# Side-chain replacements in a minibinder against immunity protein 10

The target is immunity protein 10 of a polymorphic toxin system from Saccharothrix.

Target sequence: MVEVTARYFRFVEDEDDEVLEAGFAETEDGTGFVLLIQRSLYEPEEQEVRLGMDTYCLVSGGQSIYGGLRRAIRLDQGLDLTLSSEAAELLELPVDLQVRLDGQVAAAAEVLDALPRIVMWGREEERPELLGFDDGRSQDRPT

Starting binder sequence: MYLTMKDLRKIYKKVMSGEISKEEVKELYLEFKEYVEKSPEIFSNYRNVLLSFKKIVDEIMAQ

In silico complex, binder last:
Amino acid sequence: MVEVTARYFRFVEDEDDEVLEAGFAETEDGTGFVLLIQRSLYEPEEQEVRLGMDTYCLVSGGQSIYGGLRRAIRLDQGLDLTLSSEAAELLELPVDLQVRLDGQVAAAAEVLDALPRIVMWGREEERPELLGFDDGRSQDRPT
Amino acid sequence: MYLTMKDLRKIYKKVMSGEISKEEVKELYLEFKEYVEKSPEIFSNYRNVLLSFKKIVDEIMAQ
Repeated sequence: MVEVTARYFRFVEDEDDEVLEAGFAETEDGTGFVLLIQRSLYEPEEQEVRLGMDTYCLVSGGQSIYGGLRRAIRLDQGLDLTLSSEAAELLELPVDLQVRLDGQVAAAAEVLDALPRIVMWGREEERPELLGFDDGRSQDRPT
Repeated sequence: MYLTMKDLRKIYKKVMSGEISKEEVKELYLEFKEYVEKSPEIFSNYRNVLLSFKKIVDEIMAQ
């Protein structure tokens, strides 16, 4: 069972770069746990589709991969993620990752509220199962 | 030096048209890589753009 802590959160909708980004970090300077989840706001062109860039991107530890999120569960003070084996290996994260949300509640909520917009875009096979996001709050644990 | 995914599209098209050489694109990639590695921000799009740029360079140099 592997748990990481995120204390810093940022959601960015950047019109100039045409990107949505959800960011989680343990420390302000980027040491320890960091996870960014990004998507474009423009339609991918043929070359981008051929290179597999027609989905969200996971970024951690100086590595990134397009796709690879299989499941996300929003909990009261946590976010449970399941990664593909490939994404977990490349990002050096466990396949099943528990993120404890230990920061400002409003900032964490803003990032989590935006997560479906980011990961439910692009190639269907990369879109994760989402639990606890549809009702705006999740007080219950999945069974 | 600040690059976006749209800038990468333009660079790719210029290489395919012959307007810039494969060597020039590789040099630009290395310059951008250095810029990103000096960036202090942990919440930025630069690192994703860098990875995407590497994918493009690798494809161009293979052909």

All structures and outcomes described here are computed by a structural model, and none has been verified by experiment.

## Y2K

Replacing Tyr2 with lysine in the binder's N-terminal loop leaves predicted affinity about the same. The tyrosine packs against and hydrogen-bonds to the target's Asp17, whereas the lysine forms a salt bridge with it. One polar interaction apparently substitutes for another, and the starting design remains the parent sequence.

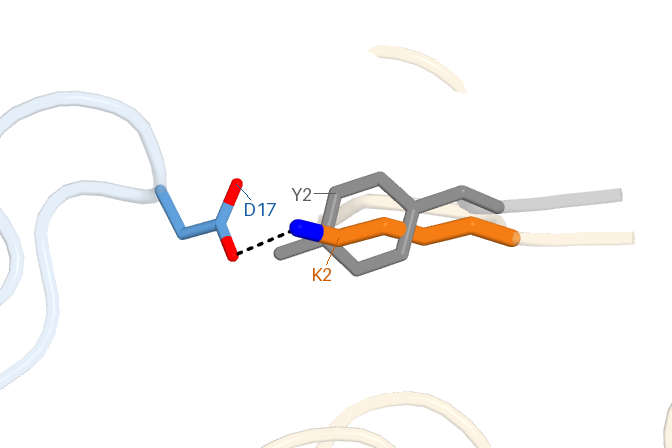
Y2K beside the target's Asp17, with the old side chain in gray, the new one in orange and target residues in blue. Here and below, any dashes link polar atoms that lie close in one sampled model; a bond that most other predictions lack is treated as absent in the text.

## T4D

With T4D, in the same loop, predicted affinity is lower. Thr4 rests against the target's Asp17, but the aspartate design cannot be placed reliably on the target. Repulsion between neighboring carboxylates is a plausible cause, and threonine stays.

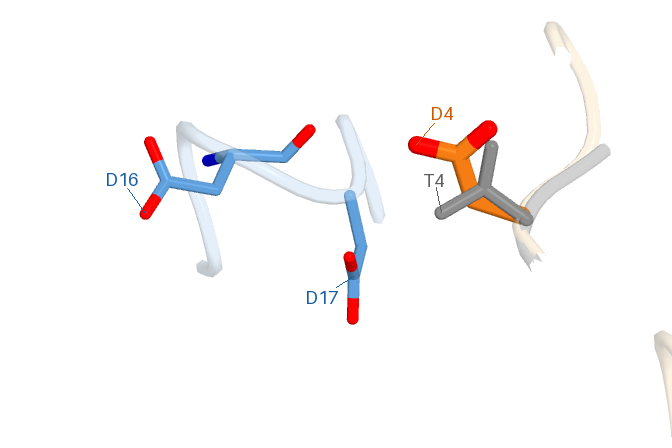
T4D near target Asp16 and Asp17, with the variant laid onto the earlier design's pose.

## R9K

The modelled interface deteriorates when Arg9, in the binder's first helix, becomes lysine. Arginine forms salt bridges with the target's Glu45 and Glu48, packs on Tyr42 and hydrogen-bonds to the backbone of Glu43. The lysine design has no dependable pose and is dropped. Charge alone seems insufficient here, perhaps because arginine's broad guanidinium group can engage several partners at once.

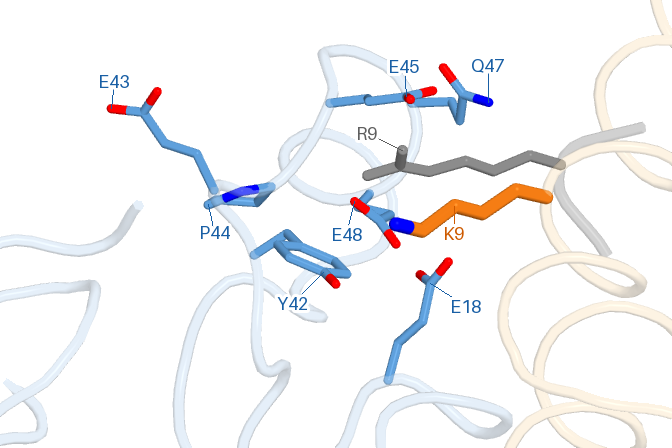
R9K among target residues including Tyr42, Glu43, Glu45 and Glu48.

## S52Y

S52Y, in the binder's third helix, gives higher predicted affinity. Serine hydrogen-bonds to the target's Tyr66. The larger tyrosine instead hydrogen-bonds to Gln47 and lies against Gln47, Glu48, Leu51 and Met53, probably covering surface that serine cannot reach. Elsewhere, binder Arg47 gains packing on target Gly62 and binder Glu59 bonds to target Gln47, while binder Tyr2 and Asn48 lose some contact. This design becomes the parent sequence.

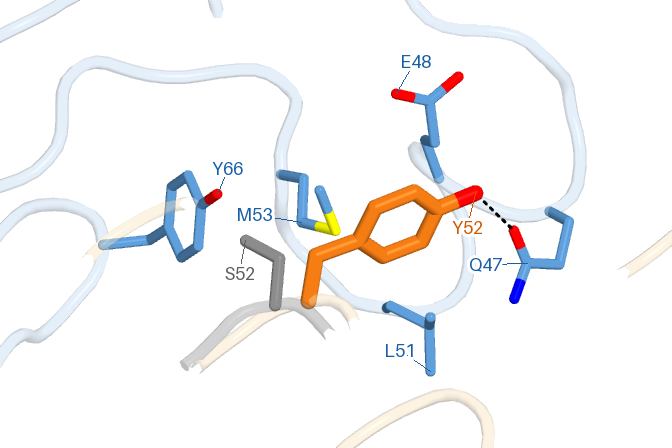
S52Y with target Gln47, Glu48, Leu51, Met53 and Tyr66.

## R47K

Predicted affinity is lower with lysine in place of Arg47 in the third helix. Both side chains pack on the target's Val59 and Gly62, and binder Tyr2 even recovers its hydrogen bond to Asp17. The contacts do not explain the decline, and the replacement is discarded.

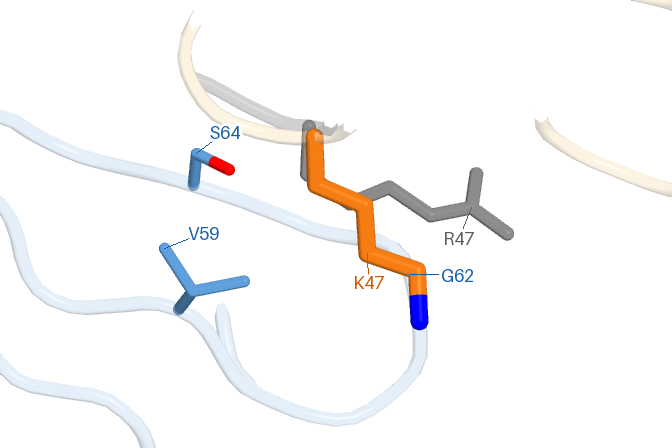
R47K beside target Val59, Gly62 and Ser64.

## F43M and I56H

Combining F43M and I56H makes the modelled interface deteriorate sharply. Phe43, in the loop before the third helix, packs on the target's Arg10, Gly23, Phe24, Ala25 and Leu36, whereas Ile56, within that helix, only grazes Gln47. No reliable pose emerges, and neither replacement is kept. Losing a flat ring from the target's strands is the likelier cause, although the pair does not separate the effects.

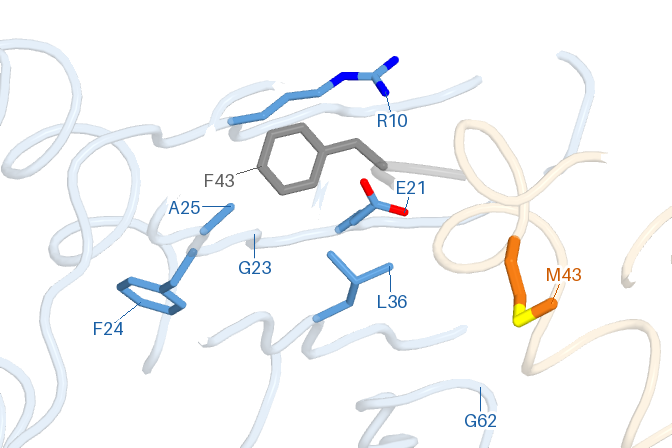
F43M near target Arg10, Gly23, Phe24, Ala25 and Leu36, with the variant laid onto the earlier design's pose.

## Y2F and R47T

The design carrying Y2F and R47T has lower predicted affinity. In the parent sequence, Tyr2 hardly reaches the target's Asp17, while Arg47 lies on Val59 and Gly62. The replacements remove a hydroxyl and shorten a packing side chain, but the resulting pose is too uncertain to show which matters. Both are set aside.

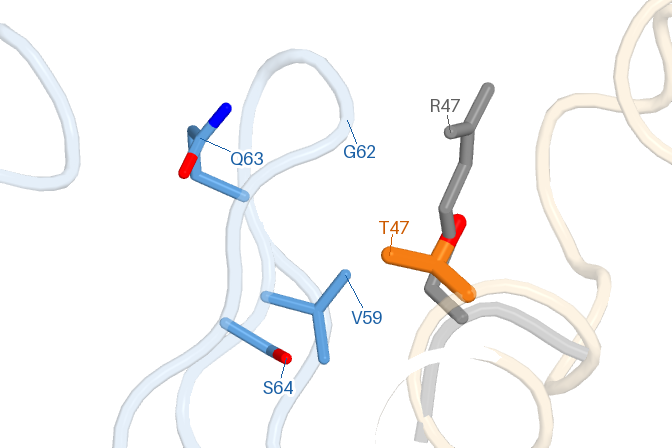
R47T with target Val59, Gly62, Gln63 and Ser64.

## N48H

Histidine in place of Asn48, in the third helix, lowers predicted affinity. Asparagine packs on the target's Cys57 and hydrogen-bonds to Tyr66. The histidine design cannot be positioned with confidence, possibly because its ring presents hydrogen-bonding atoms in a less suitable geometry. The parent sequence is unchanged.

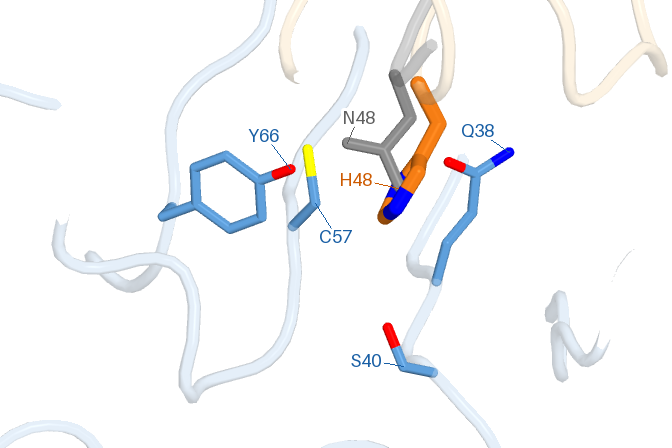
N48H near target Gln38, Ser40, Cys57 and Tyr66.

## R9I and Y12T

Predicted affinity is much lower with R9I and Y12T together in the first helix. Arg9 pairs with the target's Glu45 and Glu48, and Tyr12 packs on Gln47 and hydrogen-bonds to Arg50. The shorter, beta-branched replacements probably cannot reproduce these interactions, and isoleucine also removes the charge. The design lacks a trustworthy pose and is dropped.

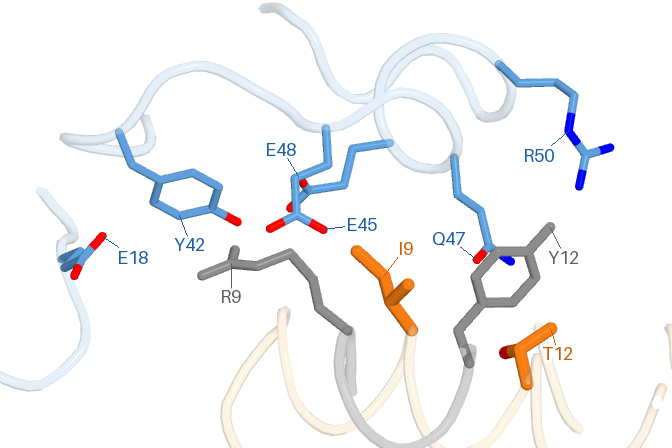
R9I and Y12T facing target Glu18, Tyr42, Glu45, Gln47, Glu48 and Arg50.

## R47V and N48R

The modelled interface improves greatly with R47V and N48R. Valine preserves the packing on the target's Val59 and Gly62 and adds Gln63. Arg48 keeps the contact with Cys57, adds packing on Gln38 and hydrogen-bonds to Ser40 instead of Tyr66. Binder Met5 loses its contact with target Tyr42, and binder Lys6 its salt bridge to target Glu18.

A compact nonpolar group beside a long hydrogen-bond donor appears to suit this surface, although neither can be credited alone. Both enter the parent sequence.

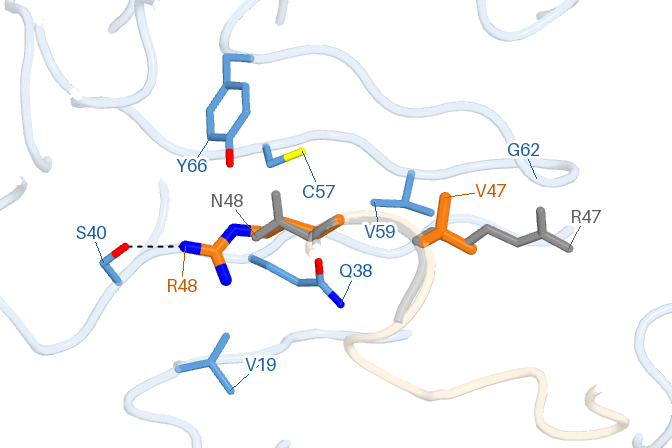
R47V and N48R with target Gln38, Ser40, Cys57, Val59, Gly62 and Tyr66.

## K13N and F43K

K13N, in the first helix, together with F43K gives far lower predicted affinity. Asn13 does not sustain the lysine's contact with the target's Glu45, a salt bridge. Lys43 leaves the patch around Gly23, Phe24, Ala25 and Leu36 and merely brushes Gly62, while its binder neighbors Ile42 and Ser44 also lose contacts. A charged chain probably suits this largely nonpolar patch poorly, though either replacement may contribute. Neither is retained.

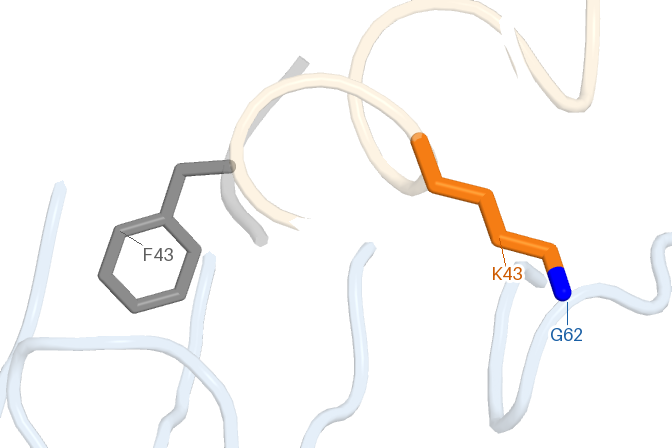
F43K near target Gly62, with the old binder laid onto the new pose.

## Y2W and Y52V

The modelled interface deteriorates markedly with Y2W and Y52V. Tryptophan makes no persistent contact where Tyr2 hydrogen-bonds to the target's Asp17. Val52 touches Met53 and Tyr66 but gives up Gln47, Glu48 and Leu51. Its short reach plausibly accounts for much of the loss, and the pair is rejected.

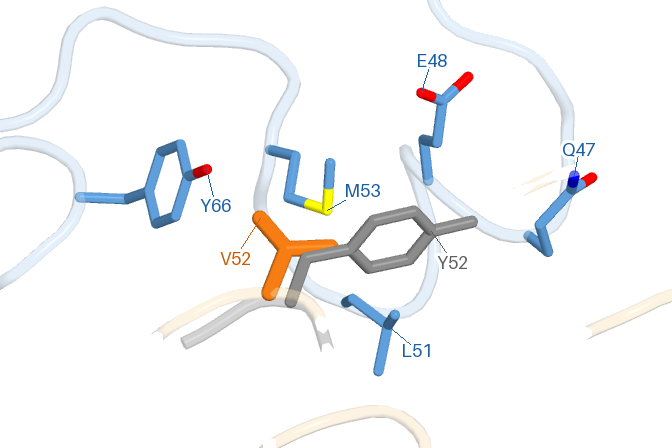
Y52V with target Gln47, Glu48, Leu51, Met53 and Tyr66.

## Y12L and Y52L

Leucines at binder positions 12 and 52 give much lower predicted affinity. Both original tyrosines pack on the target's Gln47, with Tyr12 hydrogen-bonding to Arg50 and Tyr52 to Gln47 itself. Leucine offers neither a ring nor a hydroxyl, which may be why no convincing pose is found. Both tyrosines stay.

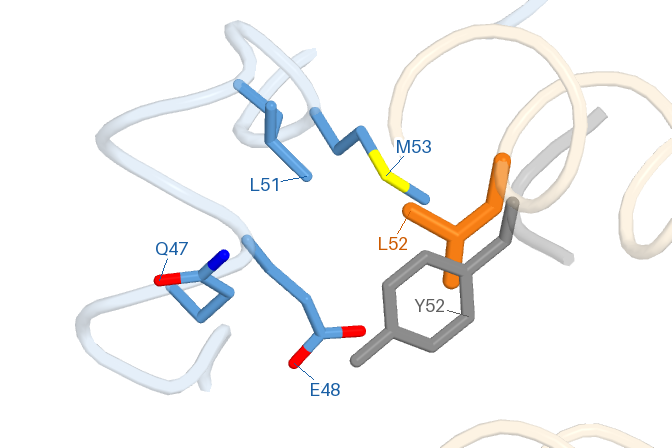
Y52L beside target Gln47, Glu48, Leu51 and Met53.

## F43Y

Adding a hydroxyl through F43Y lowers predicted affinity. The tyrosine leaves phenylalanine's site on the target's strands and packs on Gly30 and Val34 instead. Binder Arg48 also switches its hydrogen bond from target Ser40 to Gln38. The original site apparently accommodates an unsubstituted ring better, so phenylalanine is retained.

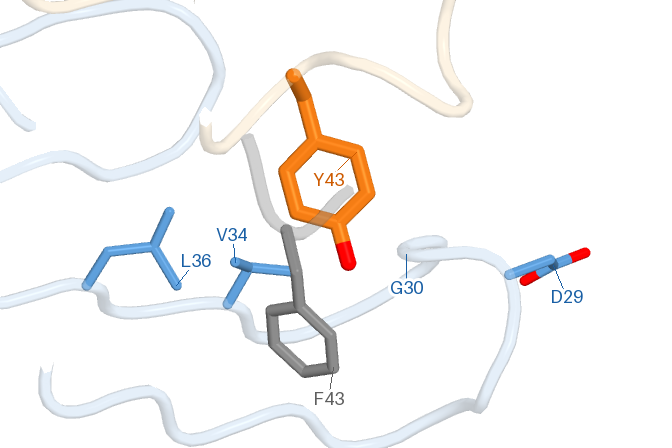
F43Y near target Asp29, Gly30, Val34 and Leu36, with the old binder laid onto the new pose.

## R48I and Y52F

With R48I and Y52F, predicted affinity is far lower. Isoleucine cannot supply Arg48's hydrogen bond to the target's Ser40, nor phenylalanine Tyr52's bond to Gln47. These losses may matter, but the pose is uncertain and their individual costs are unknown. The parent sequence stands.

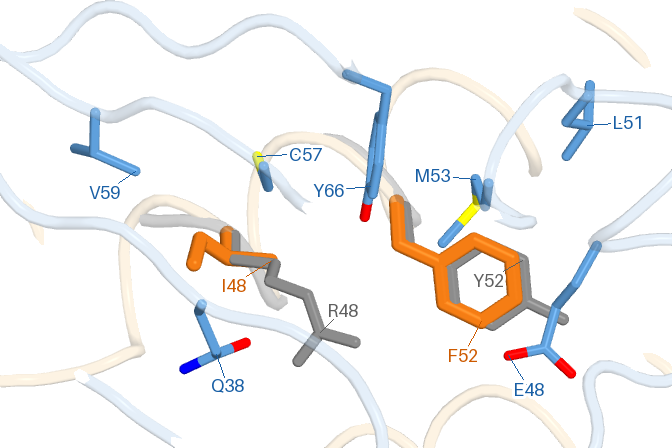
R48I and Y52F among target residues including Gln38, Glu48, Leu51, Met53 and Cys57.

## R9Q and R48Y

The combination of R9Q and R48Y makes the modelled interface deteriorate greatly. Gln9 touches the target's Glu45 and hydrogen-bonds to Glu48, but forfeits arginine's salt bridges to Glu18 and Glu45. Tyr48 spreads over Val19, Gln38, Arg39, Ser40 and Cys57, while binder Val47 loses Gly62 and Gln63. Broader packing at position 48 does not rescue the design, perhaps because both replacements remove positive charge facing an acidic target. Neither is carried forward.

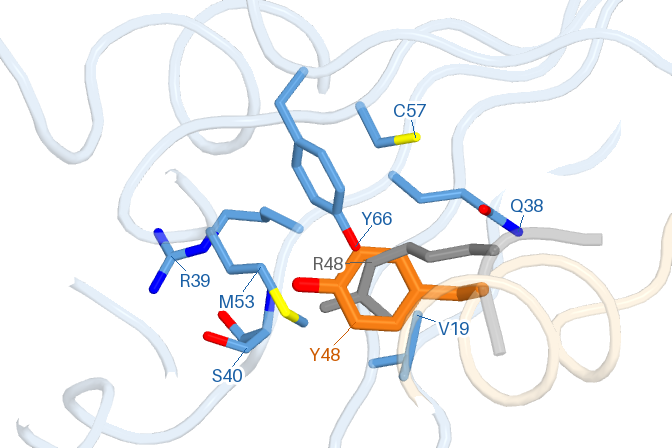
R48Y with target residues including Val19, Gln38, Arg39, Ser40 and Cys57.

## Y2K and V47Y

Predicted affinity is higher when Y2K accompanies V47Y. Lys2 makes no lasting contact, giving up the hydrogen bond to the target's Asp17. Tyr47 packs on Val59 and Gly62, loses Gln63 and gains a backbone hydrogen bond with Ser64. Binder Met5 and Lys55 also gain packing on target Tyr42 and Met53, respectively.

Since Y2K alone made little difference in the starting design, Tyr47 is the likelier source of the gain. Both replacements join the parent sequence.

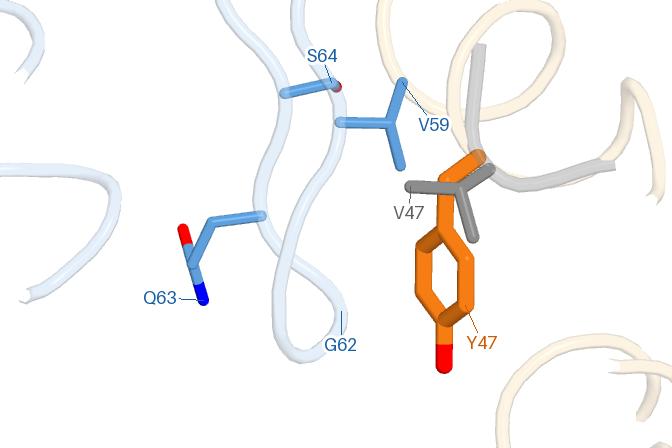
V47Y beside target Val59, Gly62, Gln63 and Ser64.

## Y52Q

Y52Q by itself gives much lower predicted affinity. Glutamine touches the target's Met53 and hydrogen-bonds to Tyr66, as Ser52 did, but abandons Gln47, Glu48 and Leu51. Binder Lys13 also loses its salt bridge to target Glu45. This single replacement suggests that a polar group cannot stand in for tyrosine's ring and reach, so Tyr52 remains.

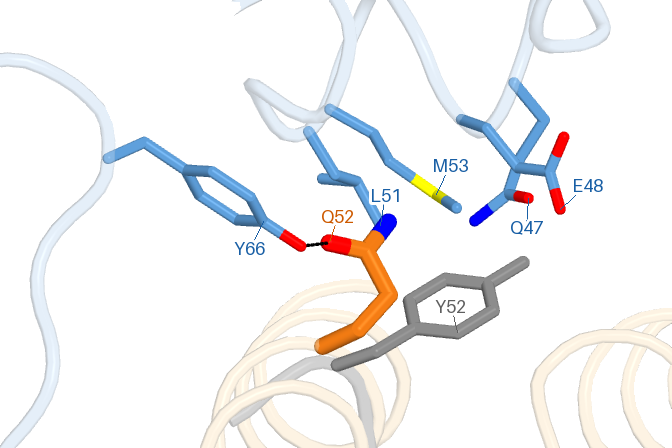
Y52Q with target Gln47, Glu48, Leu51, Met53 and Tyr66.

## Y46K and E59D

The modelled interface is essentially unchanged by Y46K and E59D in the third helix. Neither residue at position 46 contacts the target consistently. Asp59 preserves the salt bridge to the target's Arg50 and adds packing on Leu51, which binder Tyr52 ceases to touch. The shorter acid seems adequate, but the parent sequence is kept.

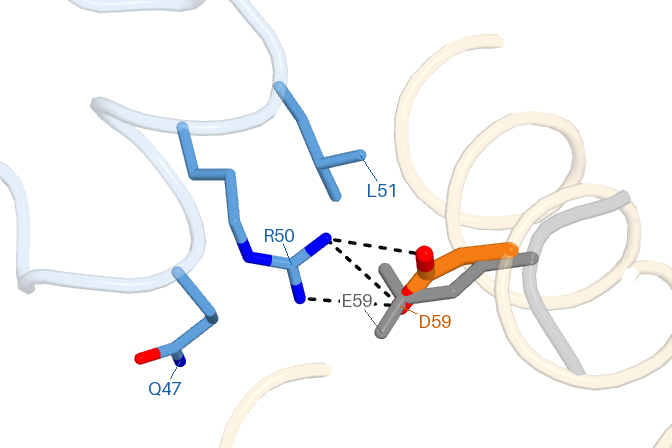
E59D near target Gln47, Arg50 and Leu51.

## The final design

The best design carries Y2K, R47Y, N48R and S52Y relative to the start. Its predicted affinity is much higher, and its interface is modelled with confidence.

Final binder sequence: MKLTMKDLRKIYKKVMSGEISKEEVKELYLEFKEYVEKSPEIFSNYYRVLLYFKKIVDEIMAQ

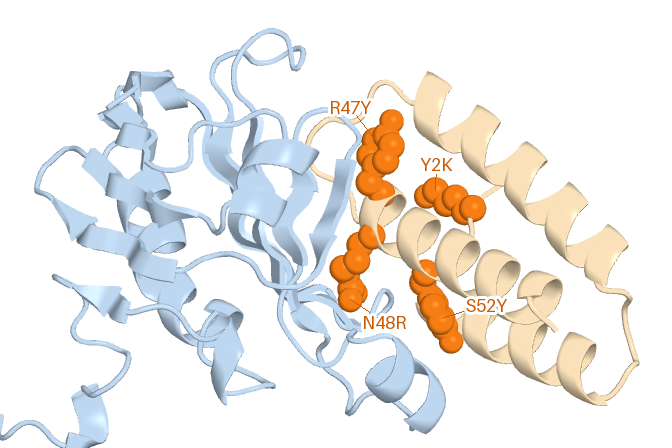
The final complex, with the target in pale blue, the binder in pale orange and side chains that differ from the start as orange spheres.

## What the target favors

The predictions favor binder Phe43 on the largely nonpolar patch around target Gly23, Phe24, Ala25 and Leu36, and Tyr52 reaching target Gln47, Glu48, Leu51 and Met53. They also favor Arg9 among the target's Glu18, Glu45 and Glu48. Single replacements support each of these choices.

Paired replacements give less direct support to a long hydrogen-bond donor, arginine, at binder position 48 near target Gln38 and Ser40, and to tyrosine at 47 over target Val59 and Gly62. The same holds for keeping binder Tyr12 against target Gln47 and Lys13 beside target Glu45. Positions 2 and 46 appear more tolerant, and either acid at 59 can pair with target Arg50.

The predictions argue against an acid at binder position 4, a hydroxyl or charge at 43, histidine at 48 and smaller side chains at 52. Even lysine for arginine is unfavorable at 9 and 47, so chemical similarity alone is a poor guide to this surface.